# Side-chain preferences of an antibody Fv against the ribonuclease P protein

The surface that the antibody covers on the bacterial ribonuclease P protein component is made up of several loops, the strand residues next to them and short stretches of helix, including the C-terminal end. It offers a mixture of exposed backbone, polar and charged side chains, and aromatic and proline rings.

Target sequence: MDNDLYLKISSSTKQTFNHANKLIQKNLRVLYMDNGLSHSRIAIQISKKAVKLAVTRNRIRRTIRESFRSILTELPPYDMLVLITSKISSEKHEISDILMQEWILSIKSLQQYQS

Starting Fv, heavy and light variable domains: VH: EVQLQQSGAELVKPGASVKLSCTASGFTITDFWMHWVKQRPEQGLEWIGRITVATGKTKYDPKFQGKATITADTSSNTAYLQLSSLTSEDTAVYYCARGNSLHYWGQGTTLTVSS VL: DIVLTQSQKFMSTSVGDRVSVTCKASQNIQNNLAWYQQKPGQSPKALIYSAVTRQSGVPDRFTGSGSGTDFTLTISNVQSEDLAEYFCQQSLSAIRTFGGGTKLEIK

Computed backbone of the complex, before any changes:
Amino acid sequence: MDNDLYLKISSSTKQTFNHANKLIQKNLRVLYMDNGLSHSRIAIQISKKAVKLAVTRNRIRRTIRESFRSILTELPPYDMLVLITSKISSEKHEISDILMQEWILSIKSLQQYQS
Amino acid sequence: EVQLQQSGAELVKPGASVKLSCTASGFTITDFWMHWVKQRPEQGLEWIGRITVATGKTKYDPKFQGKATITADTSSNTAYLQLSSLTSEDTAVYYCARGNSLHYWGQGTTLTVSS
Amino acid sequence: DIVLTQSQKFMSTSVGDRVSVTCKASQNIQNNLAWYQQKPGQSPKALIYSAVTRQSGVPDRFTGSGSGTDFTLTISNVQSEDLAEYFCQQSLSAIRTFGGGTKLEIK
Repeated sequence: MDNDLYLKISSSTKQTFNHANKLIQKNLRVLYMDNGLSHSRIAIQISKKAVKLAVTRNRIRRTIRESFRSILTELPPYDMLVLITSKISSEKHEISDILMQEWILSIKSLQQYQS
Repeated sequence: EVQLQQSGAELVKPGASVKLSCTASGFTITDFWMHWVKQRPEQGLEWIGRITVATGKTKYDPKFQGKATITADTSSNTAYLQLSSLTSEDTAVYYCARGNSLHYWGQGTTLTVSS
Repeated sequence: DIVLTQSQKFMSTSVGDRVSVTCKASQNIQNNLAWYQQKPGQSPKALIYSAVTRQSGVPDRFTGSGSGTDFTLTISNVQSEDLAEYFCQQSLSAIRTFGGGTKLEIK
């Protein structure tokens, strides 16, 4: 069950997302595309350039995944790739909150397309 | 195997109502969006609306607001399209379809409205 | 209202040819476009979704391309069974719209 929710990203899988739809925030992008399945799947890529500490990267991944699971039934079945890859010009203690706000805004935008 | 089996042809008089059915096999409709589409030779394909079966939430093209009512019965795995106050303009083939990009279609139901 | 225009209502081709069916959107819909095939007397069948992704079971001679406003369905090595009407559809909006269709005849 949990394995069905998470995409493994390779260079060939990333090539598939070249044609994906995009939701663009200041520090976060969501690439999404219809997957033709019964449920959505997600991958999250956070570079060291964007978030230096591994413990912080892991907390952000965990929080986004929890949010994703809570909205599965409210979205069409998409394959989603969350990219956090550019240096974030904010105080270190604010980075997690900024990224979660941008994730929530992205999801709200996506839900509004289908409401 | 994914299948959508629609109810049989209908011949009805103007002013009446009709309820068309679409029974799913090979999947549980609660996991998907179900759509209805109208087809007439001169008008092509017209999207009527959808139901998000998990929540019961519907969306209609404004042209069908007040004309069409989309429902679902999870216990029978069946989606329904009710059309009211029938006129000759409602003579058409009606399709149900599954998924955000209408990935699977039923065989269609021919409705003829004739005095 | 997102309008999809298929400027070619009819096309004629021969077995073995390459043919392209076009669809133009009235606004940027990114990759939220699908292609359907409807053979005479049959229901529509999904060919392509997300502009370029082939539905399972669809032959690889069917290829979708384009993004934004201009989209193309290309059929290479046309077969006699490809006699059908082809429709595009957008899913950017909750209110879906279809193109007017392109009827492909095989000589």

Residues are numbered sequentially along each chain, not by an antibody numbering scheme. Antibody residues are labelled heavy or light, and all others belong to the target. In the starting complex, heavy CDR-H3 meets Asp34, light CDR-L1 lies along His19 to Lys22, and light CDR-L3 and heavy CDR-H2 approach the C-terminal residues Tyr113 to Ser115.

All structures here are computed, and each effect is judged from the modelled interface rather than measured. Every trial is compared with the parent sequence, meaning the best design up to that point.

## 1. Heavy S101W

Heavy S101W makes predicted affinity much lower. In the parent sequence, heavy Ser101 of CDR-H3 hydrogen bonds to Asp34 through both its backbone and its hydroxyl. With tryptophan, no reliable binding pose emerges, so its contacts cannot be described. A broad, rigid indole may be hard to accommodate beside this carboxylate, and the serine stays.

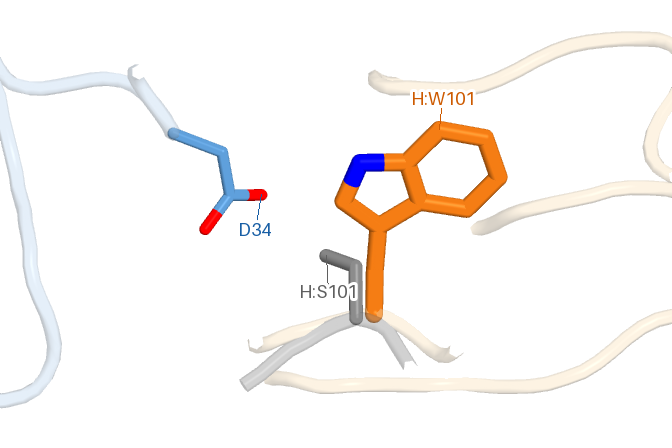
Heavy S101W beside Asp34, with the old side chain in gray, the new one in orange and the target's residues in blue. These views use one predicted model apiece and draw its polar contacts as dashes; the text goes by what most predictions agree on, which may be fewer bonds.

## 2. Heavy K59Q

Predicted affinity decreases with heavy K59Q. Heavy Lys59, in CDR-H2, rests against Ser115, whereas the glutamine forms a hydrogen bond to that residue's backbone. The contacts alone do not explain the loss, although a positive charge may be useful near the target's C-terminus. The lysine is retained.

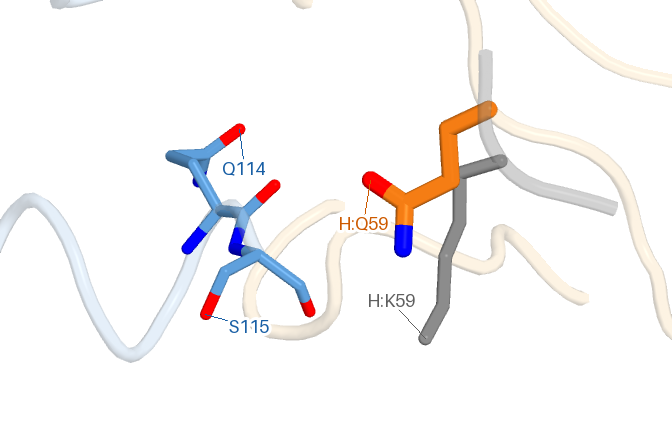
Heavy K59Q with the target's Gln114 and Ser115.

## 3. Heavy D31Y/light Y49E

The variant carrying heavy D31Y/light Y49E is expected to be a far weaker binder. Heavy Asp31 of CDR-H1 only grazes Ser38 in the parent sequence, while the framework residue light Tyr49 lies against Asp34 and Asn35. The variant cannot be placed on the target with confidence. Replacing a ring with a carboxylate next to Asp34 could cause charge repulsion, but the added bulk at heavy 31 may also matter. Neither mutation is tested alone, and both are discarded.

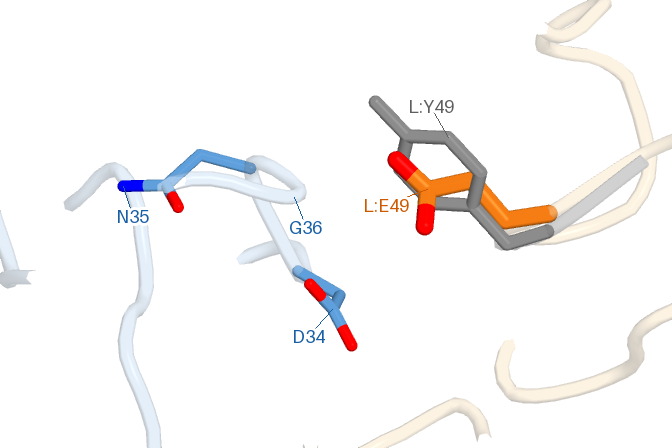
Light Y49E, laid onto the pose of the parent sequence, with Asp34, Asn35 and Gly36.

## 4. Heavy T52I

Heavy T52I leaves predicted affinity about the same. Heavy Thr52 in CDR-H2 makes only glancing contact with Thr73, and isoleucine does no more. A slightly larger, nonpolar side chain apparently finds little to pack against here, and the parent sequence is unchanged.

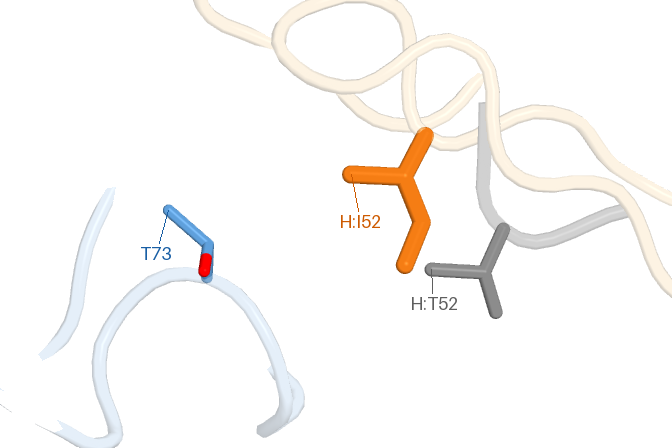
Heavy T52I near the target's Thr73.

## 5. Heavy D31T

With heavy D31T, predicted affinity is essentially unchanged. Aspartate and threonine both just brush Ser38, and elsewhere light Tyr49 loses its packing on Asn35. The negative charge at this CDR-H1 position seems to contribute little in this setting. The mutation is not carried forward.

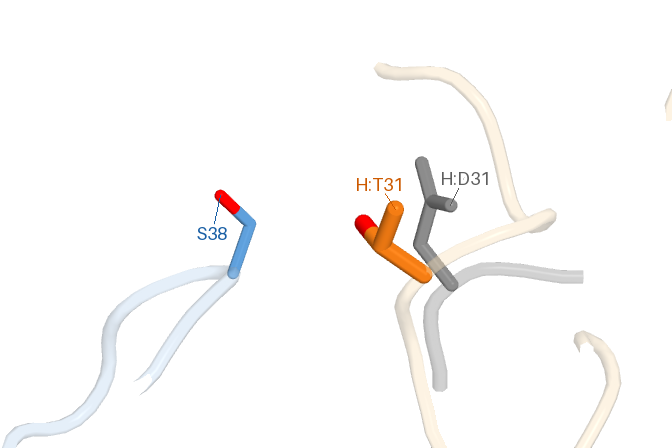
Heavy D31T near the target's Ser38.

## 6. Heavy T28S

Heavy T28S has no appreciable effect on predicted affinity. Neither threonine nor serine at this CDR-H1 position keeps steady contact with the target, so removing a methyl group changes little. Heavy His103 no longer packs on Gly36, at no evident cost, and the threonine remains.

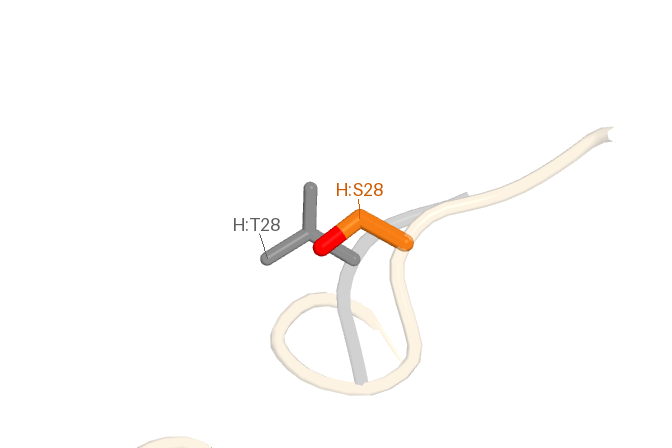
Heavy T28S, with no target residue close enough to be drawn.

## 7. Light N31I

Predicted affinity increases with light N31I. Light Asn31, in CDR-L1, packs on His19 and hydrogen bonds to its backbone, while its own backbone bonds to Asn21. Isoleucine gives up the bond to His19 but keeps the one to Asn21, and it packs along His19, Ala20 and Asn21. The backbone of light Gly66 also gains a hydrogen bond to His19.

Broader nonpolar contact probably outweighs the lost side-chain bond, since an exposed hydrogen bond must compete with water. This variant becomes the parent sequence.

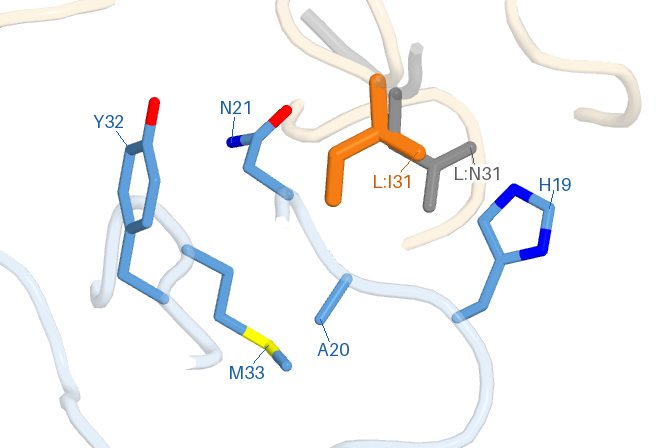
Light N31I with the target's His19, Ala20, Asn21, Tyr32 and Met33.

## 8. Light S93L

Light S93L gives a design that is expected to be a stronger binder. Light Ser93 in CDR-L3 hardly reaches Tyr113, whereas leucine packs against it. Heavy Asn100 additionally comes to pack on Asp34. Covering part of an aromatic side chain with a hydrophobic group is a likely source of the gain, and the leucine joins light Ile31 in the parent sequence.

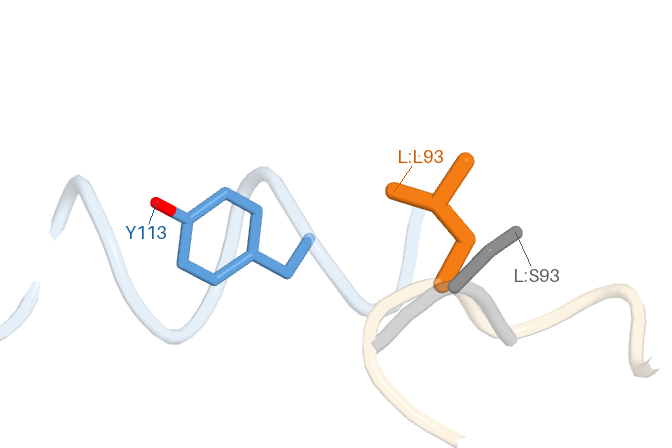
Light S93L beside the target's Tyr113.

## 9. Light L93F

After light L93F, predicted affinity stays at about the same level. Phenylalanine packs on Tyr113 just as leucine does. The position thus appears to need a nonpolar side chain large enough to reach the tyrosine, with no extra benefit from a second ring. Leucine is kept.

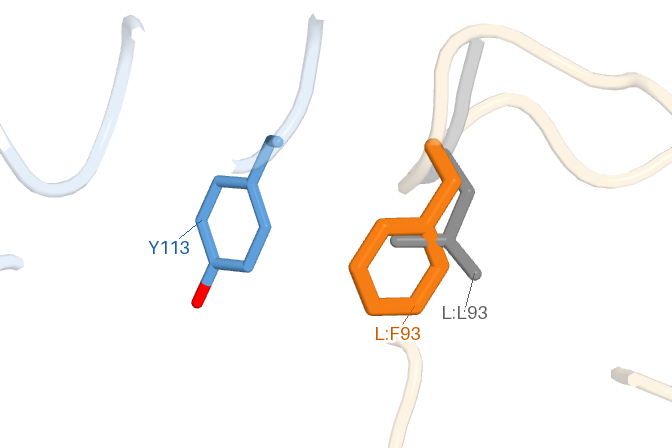
Light L93F beside the target's Tyr113.

## 10. Heavy F32Y

Heavy F32Y makes little difference to predicted affinity. Heavy Phe32 of CDR-H1 rests on Ser38, and tyrosine preserves that contact without its hydroxyl finding a partner on the target. The shared ring presumably does the work, and the phenylalanine stays.

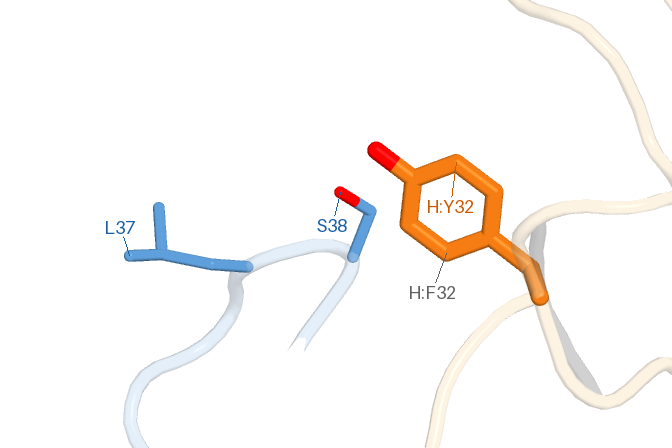
Heavy F32Y with the target's Leu37 and Ser38.

## 11. Heavy T52N/S101R

Predicted affinity is higher with heavy T52N/S101R. Where heavy Thr52 scarcely met Thr73, asparagine hydrogen bonds to its backbone. Heavy Arg101 replaces the serine's bonds to Asp34 with a salt bridge and a hydrogen bond to the Asp34 backbone, and it packs on Asp34 and Gly36. Unlike tryptophan, arginine is flexible and complements the acid's charge, which may be why its size is tolerated.

The neighbours adjust as well. Heavy Asp31 now packs on Ser38 and heavy Arg50 gains a hydrogen bond to Gln114, while heavy His103 loses its contacts with Asp34 and Gly36, and heavy Asn100 stops packing on Asp34. This trial alone cannot divide the credit between the mutations, and both enter the parent sequence.

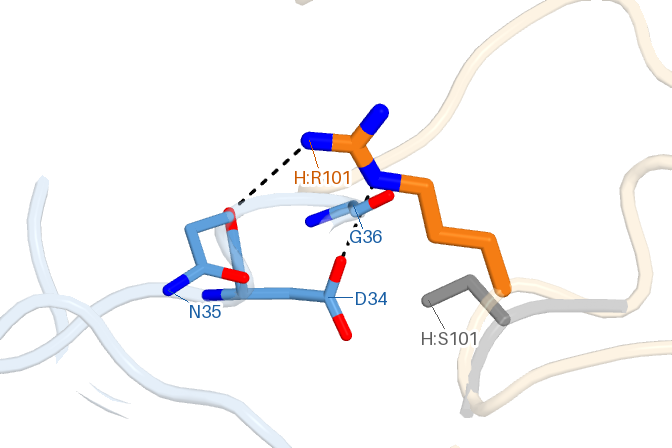
Heavy S101R with the target's Asp34, Asn35 and Gly36.

## 12. Heavy R50V/light I31Y

The combination heavy R50V/light I31Y lowers predicted affinity. Heavy Arg50 in CDR-H2 hydrogen bonds to Gln114, but the short valine has no lasting contact with the target. At light 31, tyrosine keeps the backbone bond to Asn21 and shifts the packing from Ala20 and Asn21 to His19 and Ala20. Heavy Asn100 regains its packing on Asp34. Losing the arginine's bond is a plausible cause, though a poorer fit of the tyrosine cannot be excluded. Neither mutation is kept.

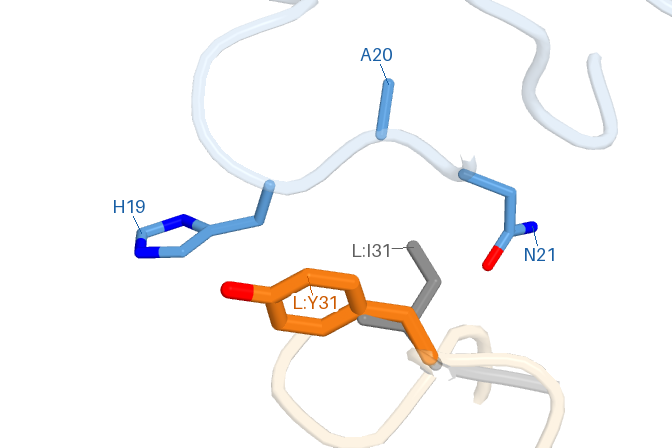
Light I31Y with the target's His19, Ala20 and Asn21.

## 13. Heavy R101S

The reversion heavy R101S leaves predicted affinity roughly where it was. The salt bridge and the arginine's packing disappear, and serine again hydrogen bonds to Asp34 through backbone and side chain. Heavy His103 recovers its bond to Asp34 and its packing on Gly36, and light Tyr49 packs on Asp34, while heavy Asn100 loses its bond to that residue.

Asp34 therefore seems about equally well served by either arrangement. Because this variant still carries heavy Asn52, the result points to T52N as the main source of the gain in trial 11. The parent sequence retains the arginine.

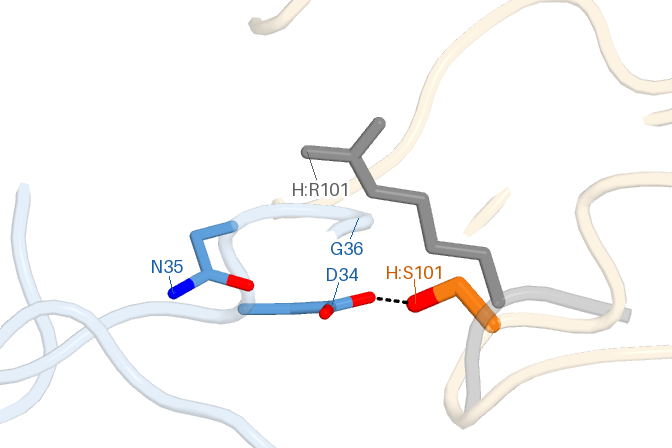
Heavy R101S with the target's Asp34, Asn35 and Gly36.

## 14. Heavy D31T/light N32Y

Predicted affinity decreases sharply with heavy D31T/light N32Y. In the parent sequence, heavy Asp31 packs on Ser38 and light Asn32 of CDR-L1 hydrogen bonds to Asn21. The modelling yields no dependable pose for the variant. Heavy D31T was neutral in trial 5, which casts suspicion on the tyrosine: it removes a small amide and may crowd the interface. That inference is tentative, since heavy Asp31 made less contact in the earlier background. Both mutations are dropped.

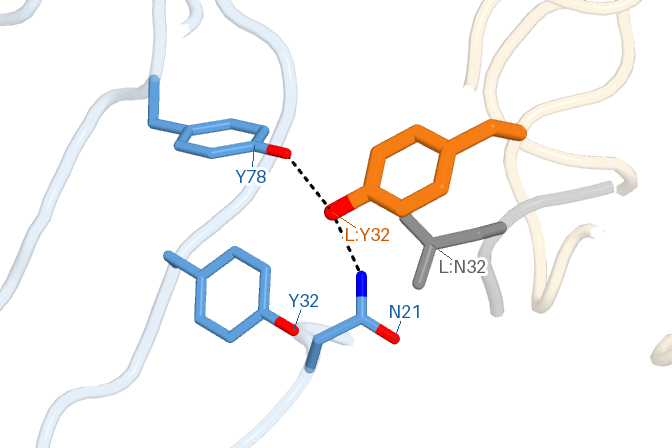
Light N32Y with the target's Asn21, Tyr32 and Tyr78.

## 15. Heavy R101S/light L93S

With heavy R101S/light L93S, the design is expected to be a weaker binder. Heavy Ser101 again trades the salt bridge for hydrogen bonds to Asp34, with heavy His103 and light Tyr49 engaging that residue and heavy Asn100 losing its bond. Light Ser93 falls back to marginal contact with Tyr113, where leucine had packed. Heavy Arg50 also loses its bond to Gln114, and heavy Lys57 gains a salt bridge with Glu74.

Since heavy R101S alone is neutral, the decrease most likely comes from removing the leucine, in agreement with trial 8. The parent sequence stands.

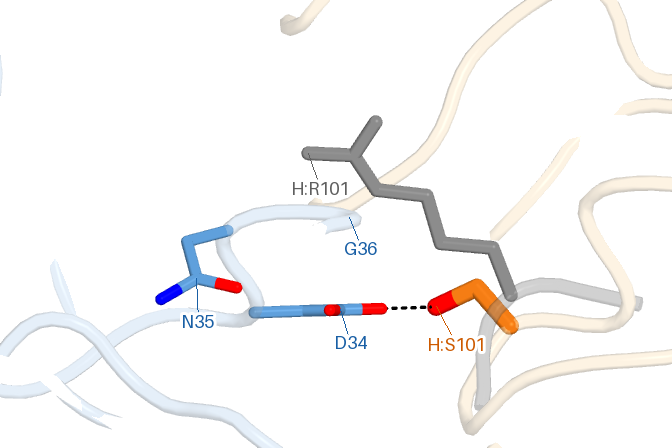
Heavy R101S, one of this variant's mutations, with Asp34, Asn35 and Gly36.

## 16. Heavy N100W

Heavy N100W results in lower predicted affinity. Heavy Asn100 in CDR-H3 hydrogen bonds to Asp34 and packs on Pro76. Tryptophan packs on Pro76 and Pro77 but makes no bond to Asp34. Heavy Trp33 also loses its packing on Leu75 and Pro76, and heavy Asp31 its packing on Ser38. The indole appears to gain its contacts at the expense of its neighbours, so the asparagine is retained.

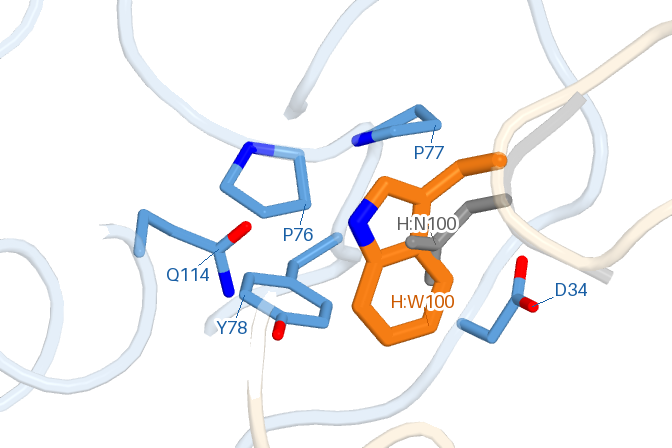
Heavy N100W with the target's Asp34, Pro76, Pro77, Tyr78 and Gln114.

## The resulting design

The best design is the one from trial 11, which carries heavy T52N/S101R and light N31I/S93L. Its predicted affinity is much higher than that of the starting Fv, and its interface is modelled with confidence.

Final sequence: VH: EVQLQQSGAELVKPGASVKLSCTASGFTITDFWMHWVKQRPEQGLEWIGRINVATGKTKYDPKFQGKATITADTSSNTAYLQLSSLTSEDTAVYYCARGNRLHYWGQGTTLTVSS VL: DIVLTQSQKFMSTSVGDRVSVTCKASQNIQINLAWYQQKPGQSPKALIYSAVTRQSGVPDRFTGSGSGTDFTLTISNVQSEDLAEYFCQQSLLAIRTFGGGTKLEIK

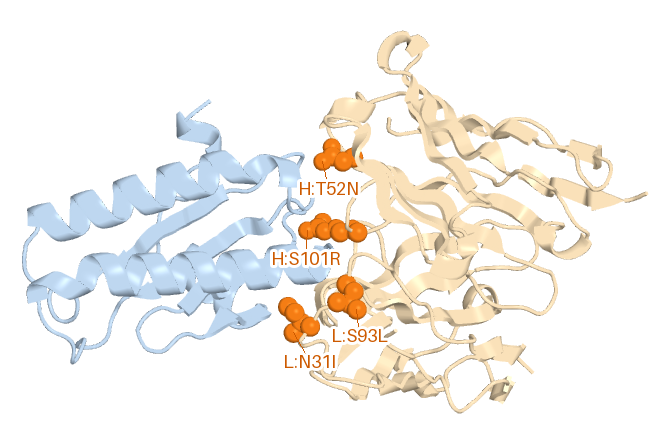
The whole final complex, with the target in pale blue, the binder in pale orange and the side chains that differ from the start as orange spheres.

## What this target wants from a binder

The predictions favor nonpolar packing at two light-chain positions: isoleucine at light 31, against Ala20 and Asn21, and leucine or phenylalanine at light 93, against Tyr113. Around them, light Gln30 and Asn32 hydrogen bond to Lys22 and Asn21 respectively, and light Leu92 and Ala94 hold the C-terminal helix.

On the heavy chain, the preferred contacts are mostly polar. Asp34 is well matched by asparagine at heavy 100 and either serine or arginine at heavy 101. Asparagine at heavy 52 reaches the backbone of Thr73, and lysine is preferred to glutamine at heavy 59, beside Ser115. Heavy Arg50, which bonds to Gln114, and heavy Trp33, which covers Leu75 and Pro76, are probably worth preserving. Modest substitutions at heavy 28, 31 and 32 offer little.

The models argue against tryptophan at heavy 100 or 101 and against shrinking light 93 to serine. Tyrosine at light 32, glutamate at light 49 and valine at heavy 50 also look unfavorable, though each appears only alongside another mutation.